Tracing mutations in a minibinder against a DUF1579 protein

The target was a DUF1579 domain-containing protein from Pseudomonadota. Its binding site consisted of strands rich in aromatic side chains, bordered by loops bearing both hydrophobic and charged residues.

Target sequence: MAAERETIVLPLILMLATPPYAVPPGLAVMAGLEGCWRVDGQVQGKESPSIARGEWHLGRRYFTLHLRATGSDPYEAAITYGAGEKPRAIGSMFSDTFGGLYEPSLGLGELEQDGFVQRYRFPDATYVNRFGRSGTGWRWTITEETKDKPPSVFADYRLRPASCRGMTFDY

The starting binder was a helical protein of 73 residues: DIFAKLGMPMAARYRAFERTDDPEEALELARRMLLRVPSPSIKRELAEALVREAEERGFDTDELRAFVREILA

This is the structural model for those sequences.
């Protein structure tokens, strides 16, 4: 009886006493995106309500932000972030329900005062994803830059903290 | 309009479609985009936008329209 109780307690104590991996300095900002979010979104000026979830992977060496549209038009994106070579550099892989895994979009960027930025460079357009802390949540904008036109807002998301209960993502 | 329903990587492919001067490249880009759209309603709306753009640019749309009929069947 006592040995069984001690065996149960020992595994739990060891789990609680095990320190997590150190977060790379470039990814420290991602702690603020951890958890679940309700998203008031606009894409090209049209409402696109969504949910999102941020979580650490592979011993906190990577962070994934998942976005799922909850309106009538289906859409999901998963963005995996990793530390770059320089202390403030952040890289990412942007995947969504249109592109698939064999055509991931690679982003490069860096820390900013209250967030971070990621630039996804394609032959005919660059998309600048800027994340900024806003109250208890985040503002996430995607600005499209093309060769012959002024920059325009592709998407504008406002993330507010939410319970993870009932949230489902396709991964 | 259709851009409101696309993700960032697909929107970038649409920009490549808009900028190419080669009708054969335009057709191949359109085929690749349409094959990646899981939603039938979004696929139909994208197909209409691609055909309209090709027509406005004076491209022959026969092959594109045939492909659209096939994938929406």
């Amino acid at each position: 009886m006592a040995a069984e109780r001690e065996t149960i307690v020992l595994p739990l104590i060891l789990m609680l006493a095990t320190p997590p991996y150190a977060v790379p300095p470039g990814l420290a900002v991602m702690a603020g995106l951890e958890g679940c979010w309700r998203v008031d979104g606009q894409v090209q000026g049209k409402e696109s309500p969504s949910i999102a979830r941020g979580e650490w992977h592979l011993g906190r060496r990577y962070f994934t932000l998942h976005l799922r549209a909850t309106g009538s038009d289906p859409y999901e994106a998963a963005i995996t972030y990793g530390a770059g070579e320089k202390p403030r550099a952040i890289g990412s892989m942007f995947s969504d329900t249109f592109g698939g895994l064999y055509e991931p979009s690679l982003g490069l960027g860096e820390l900013e005062q209250d967030g971070f930025v990621q630039r996804y460079r394609f032959p005919d357009a660059t998309y600048v994803n800027r994340f900024g802390r806003s109250g208890t949540g985040w503002r996430w904008t995607i600005t499209e830059e093309t060769k012959d036109k002024p920059p325009s807002v592709f998407a504008d998301y406002r993330l507010r903290p939410a319970s993870c209960r009932g949230m489902t993502f396709d991964y | 309009d259709i851009f409101a329903k696309l993700g960032m990587p697909m929107a970038a492919r649409y920009r490549a479609f808009e900028r190419t001067d080669d009708p054969e490249e335009a057709l191949e880009l359109a085929r690749r985009m349409l094959l990646r759209v899981p939603s039938p309603s979004i696929k139909r709306e994208l197909a209409e936008a691609l055909v309209r753009e090709a027509e406005e640019r004076g491209f022959d749309t026969d092959e594109l329209r045939a492909f659209v009929r096939e994938i929406l069947a």

All structures and binding outcomes here were computer predictions, not measurements.

The binder's second helix supplied most of the starting interface. Its Met8, Pro9, Ala11 and Ala12 lay against an aromatic patch formed by target Phe94, Tyr120, Phe122, Tyr127 and Phe154. Each variant was built on the best design so far, called the template, and compared with it.

With A4S, predicted affinity for the target stayed put. In the binder's first helix, alanine and serine both rested against target Lys46, so the added hydroxyl apparently offered little. The template was unchanged.

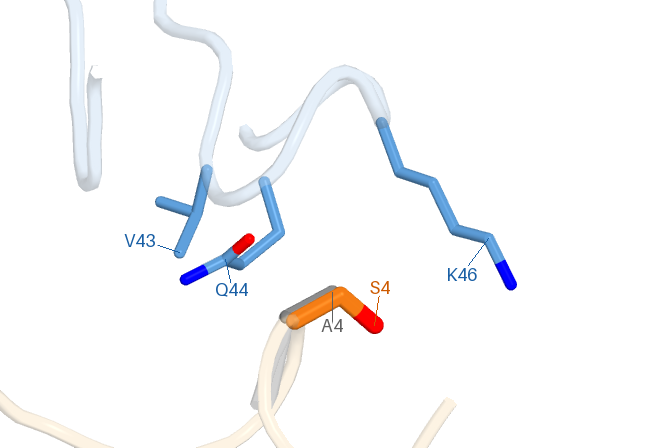
A4S beside target Val43, Gln44 and Lys46, with the old side chain in gray, the new one in orange and target residues in blue. Here and below, any dashes link polar atoms that lie close in one sampled model; the text goes by what most predictions agree on, which may be fewer bonds.

In the R36Y variant, modelled recognition of the target was poorer. Arg36, in the binder's third helix, had formed a salt bridge with target Glu103, whereas tyrosine lay against target Gly99 and Gly100. Binder Arg13 also lost its bridge to Glu103. The new packing probably could not replace those charge pairs, and the mutation was dropped.

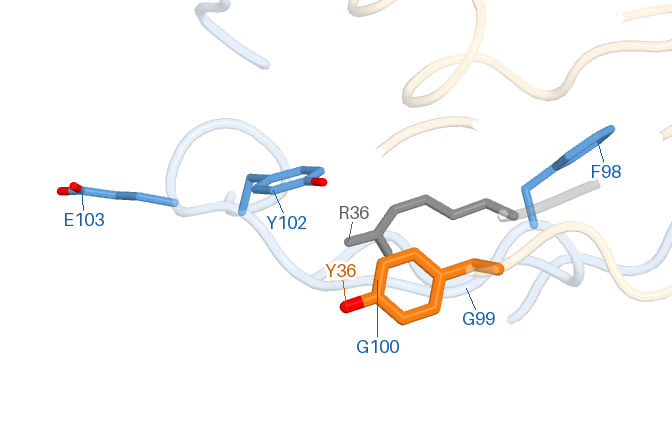
R36Y with target Phe98, Gly99, Gly100, Tyr102 and Glu103.

A11F came next, and relative to the template it raised the computed affinity. Alanine on the second helix had reached only target Phe154, while phenylalanine also met Gln44 and Tyr127, suggesting that the ring filled unused space beside the aromatic patch. Binder Met8 gained contact with target Ile142 and Phe154, and binder Arg19 paired with target Glu144. Binder Lys5 no longer sat near the like charge of target Lys46, although binder Arg13 lost its salt bridge. This variant became the template.

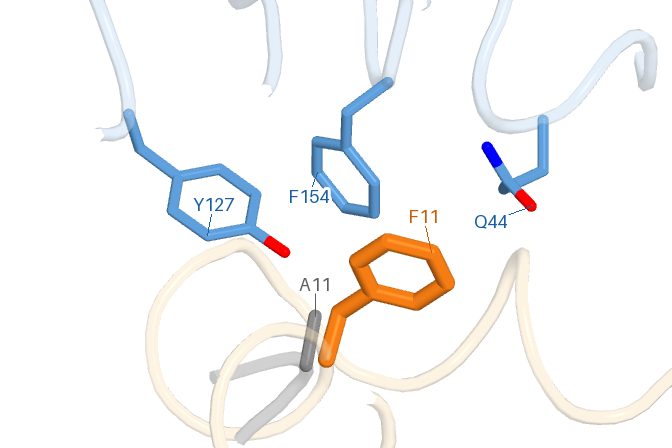
A11F with target Gln44, Tyr127 and Phe154.

Per the model, binding after P9M moved sharply downward. Pro9, early in the binder's second helix, had rested on target Phe94. The variant could not be placed reliably on the target, so no contacts were available to explain the loss, and it was set aside.

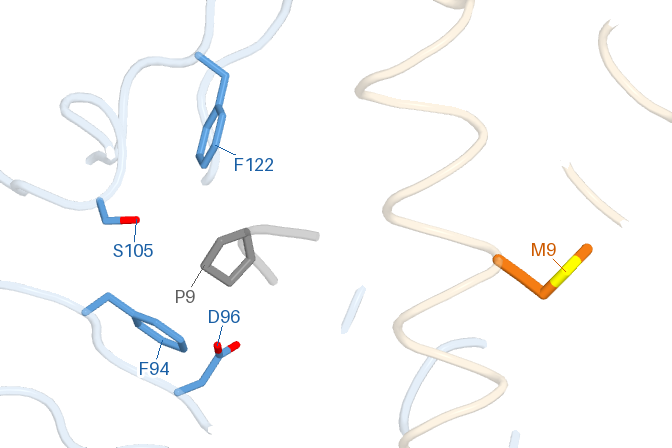
P9M, laid onto the earlier design's pose, with target Phe94, Asp96, Ser105 and Phe122.

Calculations indicated that A4S, P9M, A16R and V37A together favored complex formation. Binder Met9 kept proline's contact with target Phe94 and extended to Tyr102, Pro104, Ser105 and Phe122, as a long, flexible side chain can. Binder Arg16 formed a salt bridge with target Asp124, which alanine had only grazed. Ser4 stayed against target Lys46, while Ala37, in a binder loop, gave up most of valine's contact with target Phe98.

All four mutations entered the template, and none could be credited separately. P9M had been strongly unfavorable alone, so its effect evidently depended on the accompanying changes.

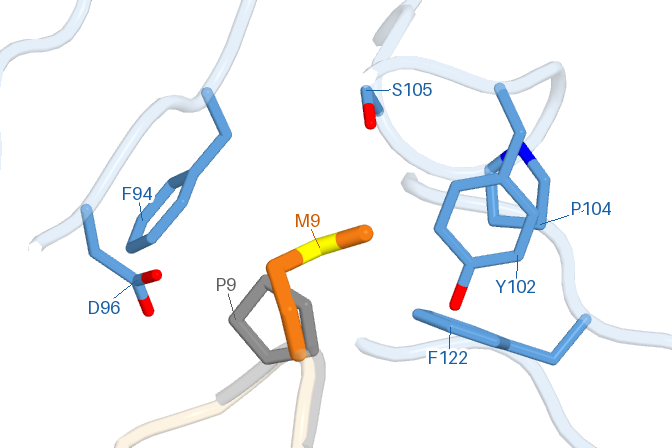
P9M in the combined variant, with target Phe94, Tyr102, Pro104, Ser105 and Phe122.

With R15K, expected affinity remained about level. Binder Arg15 had formed a salt bridge with target Glu144, whereas the shorter lysine only brushed Asp124, Tyr127 and Glu144. That bridge seemed to contribute little, but with no gain the template kept arginine.

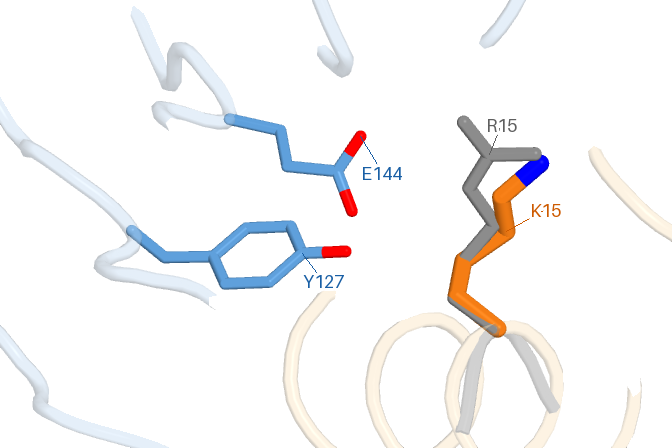
R15K with target Tyr127 and Glu144.

In the R13E variant, predicted recognition of the target was better. Glutamate preserved arginine's hydrogen bond and packing with target Tyr102 and added contact with Phe122, while binder Arg16 gained contact with target Pro123. The shorter side chain may have fitted better, and its negative charge may have eased repulsion along the arginine-rich second helix. R13E was carried forward.

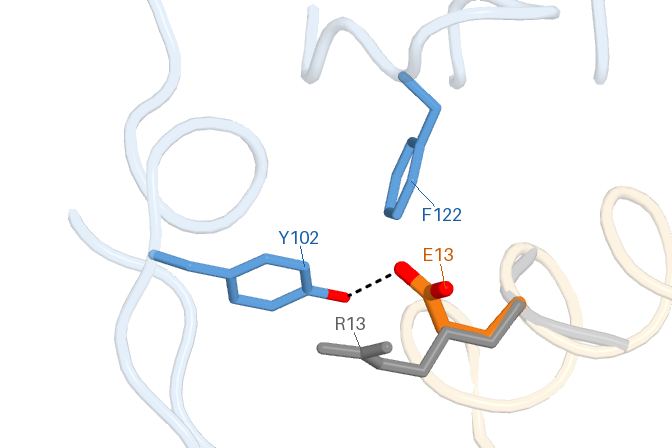
R13E with target Tyr102 and Phe122.

A12M followed, and it greatly lowered the computed affinity relative to the template. Binder Ala12 had nestled against target Phe122 and Tyr127. Methionine touched both and also Ala125, but binder Arg16 lost its packing against target Asp124. The extra bulk probably kept the helix from seating closely, so alanine was retained.

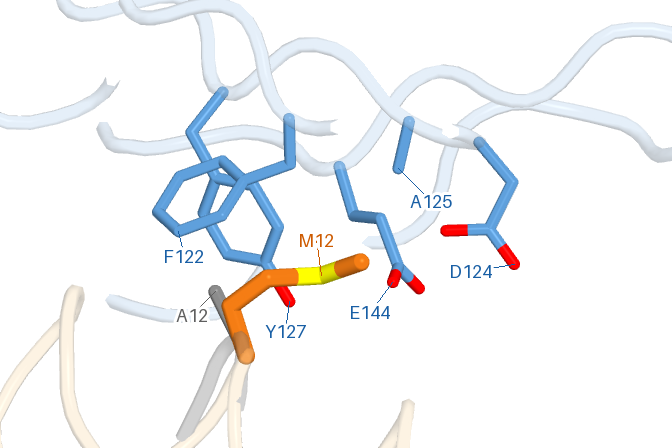
A12M with target Phe122, Asp124, Ala125, Tyr127 and Glu144.

After A12K, R16P, R19E and I42E together, modelled binding moved steeply downward. No dependable arrangement of the complex emerged, leaving only chemical inference. Lysine put bulk and charge where binder Ala12 had met aromatic rings, and proline could have distorted the second helix. Glu19 reversed a charge that had paired with target Asp124 and Glu144, while Glu42, in the fourth helix, replaced a hydrophobic partner of target Phe98. Any of these might have contributed, and none was kept.

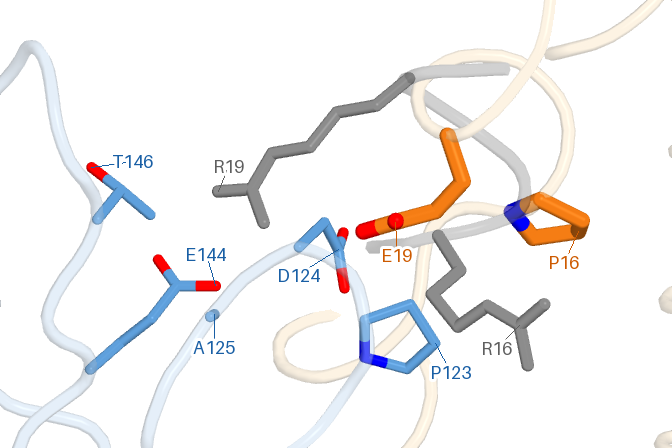
R19E and R16P, laid onto the earlier design's pose, with target Pro123, Asp124, Ala125, Glu144 and Thr146.

Calculations indicated that F3V was neutral toward complex formation. Phe3, in the binder's first helix, had only skimmed target Val43, Gln44 and Phe154, and valine settled against Gln44. Binder Arg36 gained a hydrogen bond to target Tyr102, while binder Ser4 lost contact with target Val43. The template stood.

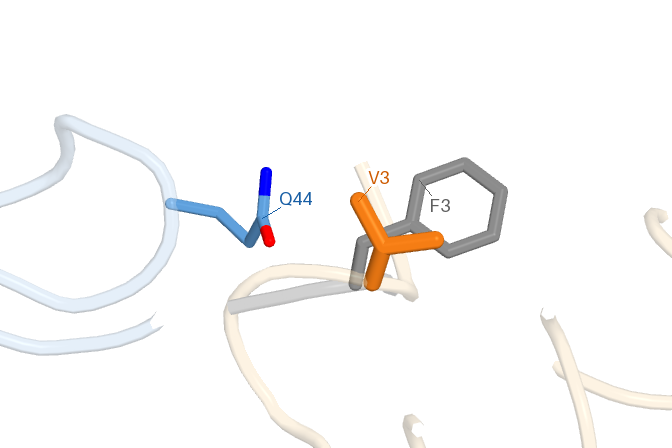
F3V with target Gln44.

With F3Y, predicted affinity also held steady. Tyrosine, like valine, leaned on target Gln44, and it was not adopted. Similar outcomes for small and large side chains suggested that binder position 3 was peripheral.

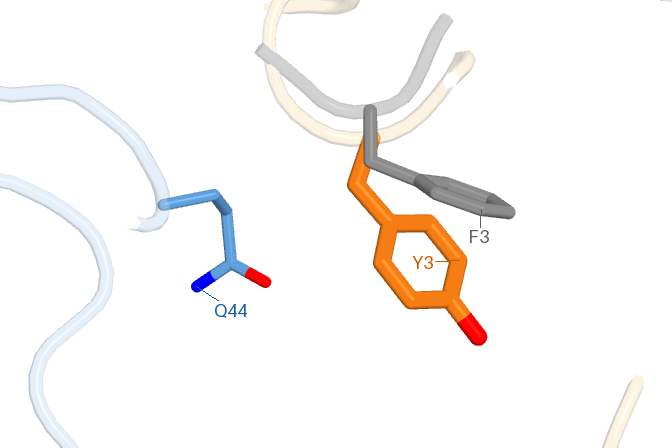
F3Y with target Gln44.

In the M8F variant, computed recognition of the target was intact. Phenylalanine met the same target residues as methionine: Phe94, Tyr120, Tyr127, Ile142 and Phe154. This pocket appeared to accept either large hydrophobic side chain, and the template kept Met8.

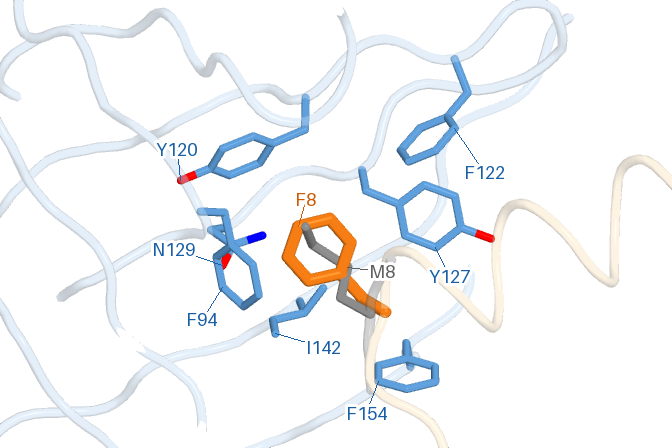
M8F with target Phe94, Tyr120, Tyr127, Ile142 and Phe154.

M9Y was then tried, and it lowered the predicted affinity. Tyrosine made a hydrogen bond to the backbone of target Phe94 but lacked methionine's contacts with Tyr102 and Pro104. Binder Glu13 also lost its hydrogen bond and packing with target Tyr102. The rigid ring seemed to cost more than its new bond returned, and methionine stayed.

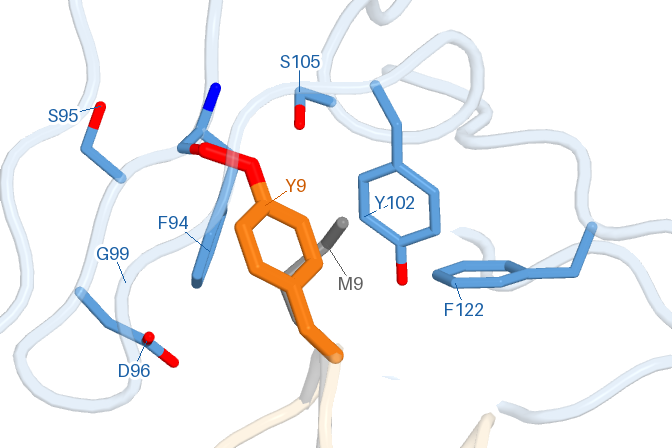
M9Y with target Phe94, Tyr102, Ser105 and Phe122.

Per the model, binding after R16V moved neither up nor down. Valine kept arginine's contact with target Pro123 but not Asp124, and binder Arg19 lost its salt bridge to that aspartate. These interactions appeared dispensable here, and the template was unchanged.

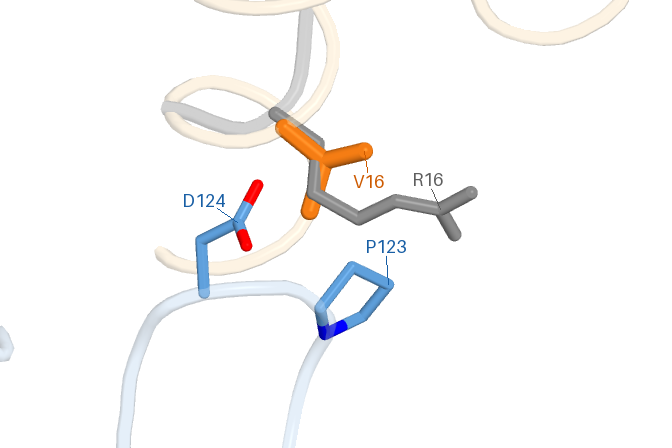
R16V with target Pro123 and Asp124.

Calculations indicated that L6I, R16A, R19F and A37G together strongly disfavored complex formation. Binder Ala16 had no lasting contact in place of arginine's with target Pro123 and Asp124. Binder Phe19 lay against target Asp124 and Thr146 but could not reproduce the salt bridges to Asp124 and Glu144. Binder positions 6 and 37 met target Phe98 much as before. Removing both positive charges beside an acidic edge was a plausible cause, although no mutation was isolated. The variant was discarded.

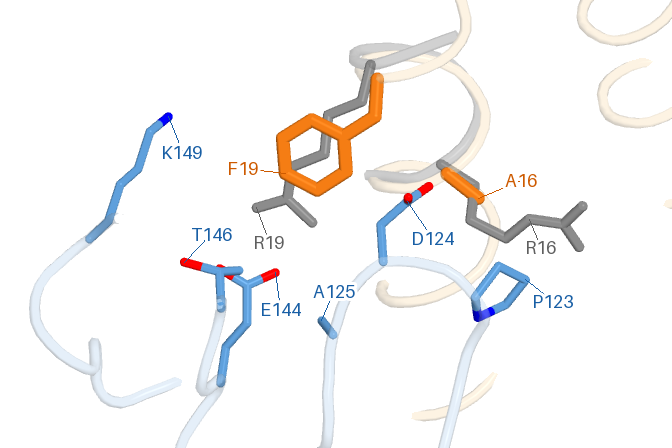
R19F and R16A with target Pro123, Asp124, Glu144 and Thr146.

The best design overall carried A4S, P9M, A11F, R13E, A16R and V37A. Its predicted binding was far better than that of the starting binder, and its interface was modelled with confidence.

Final sequence: DIFSKLGMMMFAEYRRFERTDDPEEALELARRMLLRAPSPSIKRELAEALVREAEERGFDTDELRAFVREILA

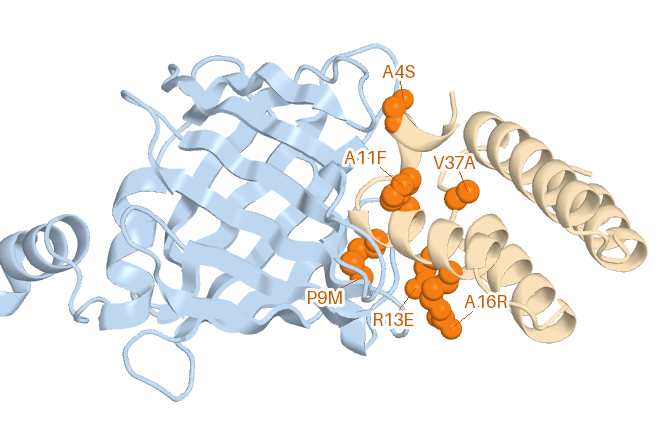
The whole final complex, with the target in pale blue, the binder in pale orange and side chains that differ from the start as orange spheres.

The predictions favored a binder whose second helix covered the target's aromatic patch with hydrophobic side chains of matching size. That meant methionine or phenylalanine at binder position 8, phenylalanine at 11 and a small alanine at 12. Methionine suited position 9 better than tyrosine, though it replaced proline successfully only alongside other mutations. Around this core, the favored design placed Glu13 against target Tyr102, Arg19 beside target Asp124 and Glu144, and Leu6, Met10, Pro38 and Ile42 around target Phe98.

Binder positions 3, 4, 15 and 16 tolerated the single substitutions tried. The predictions argued against bulk at position 12 and tyrosine at 9 or 36. Less certainly, since the evidence came from combined mutations, they also argued against removing both Arg16 and Arg19 from the binder where it faced the target's acidic edge.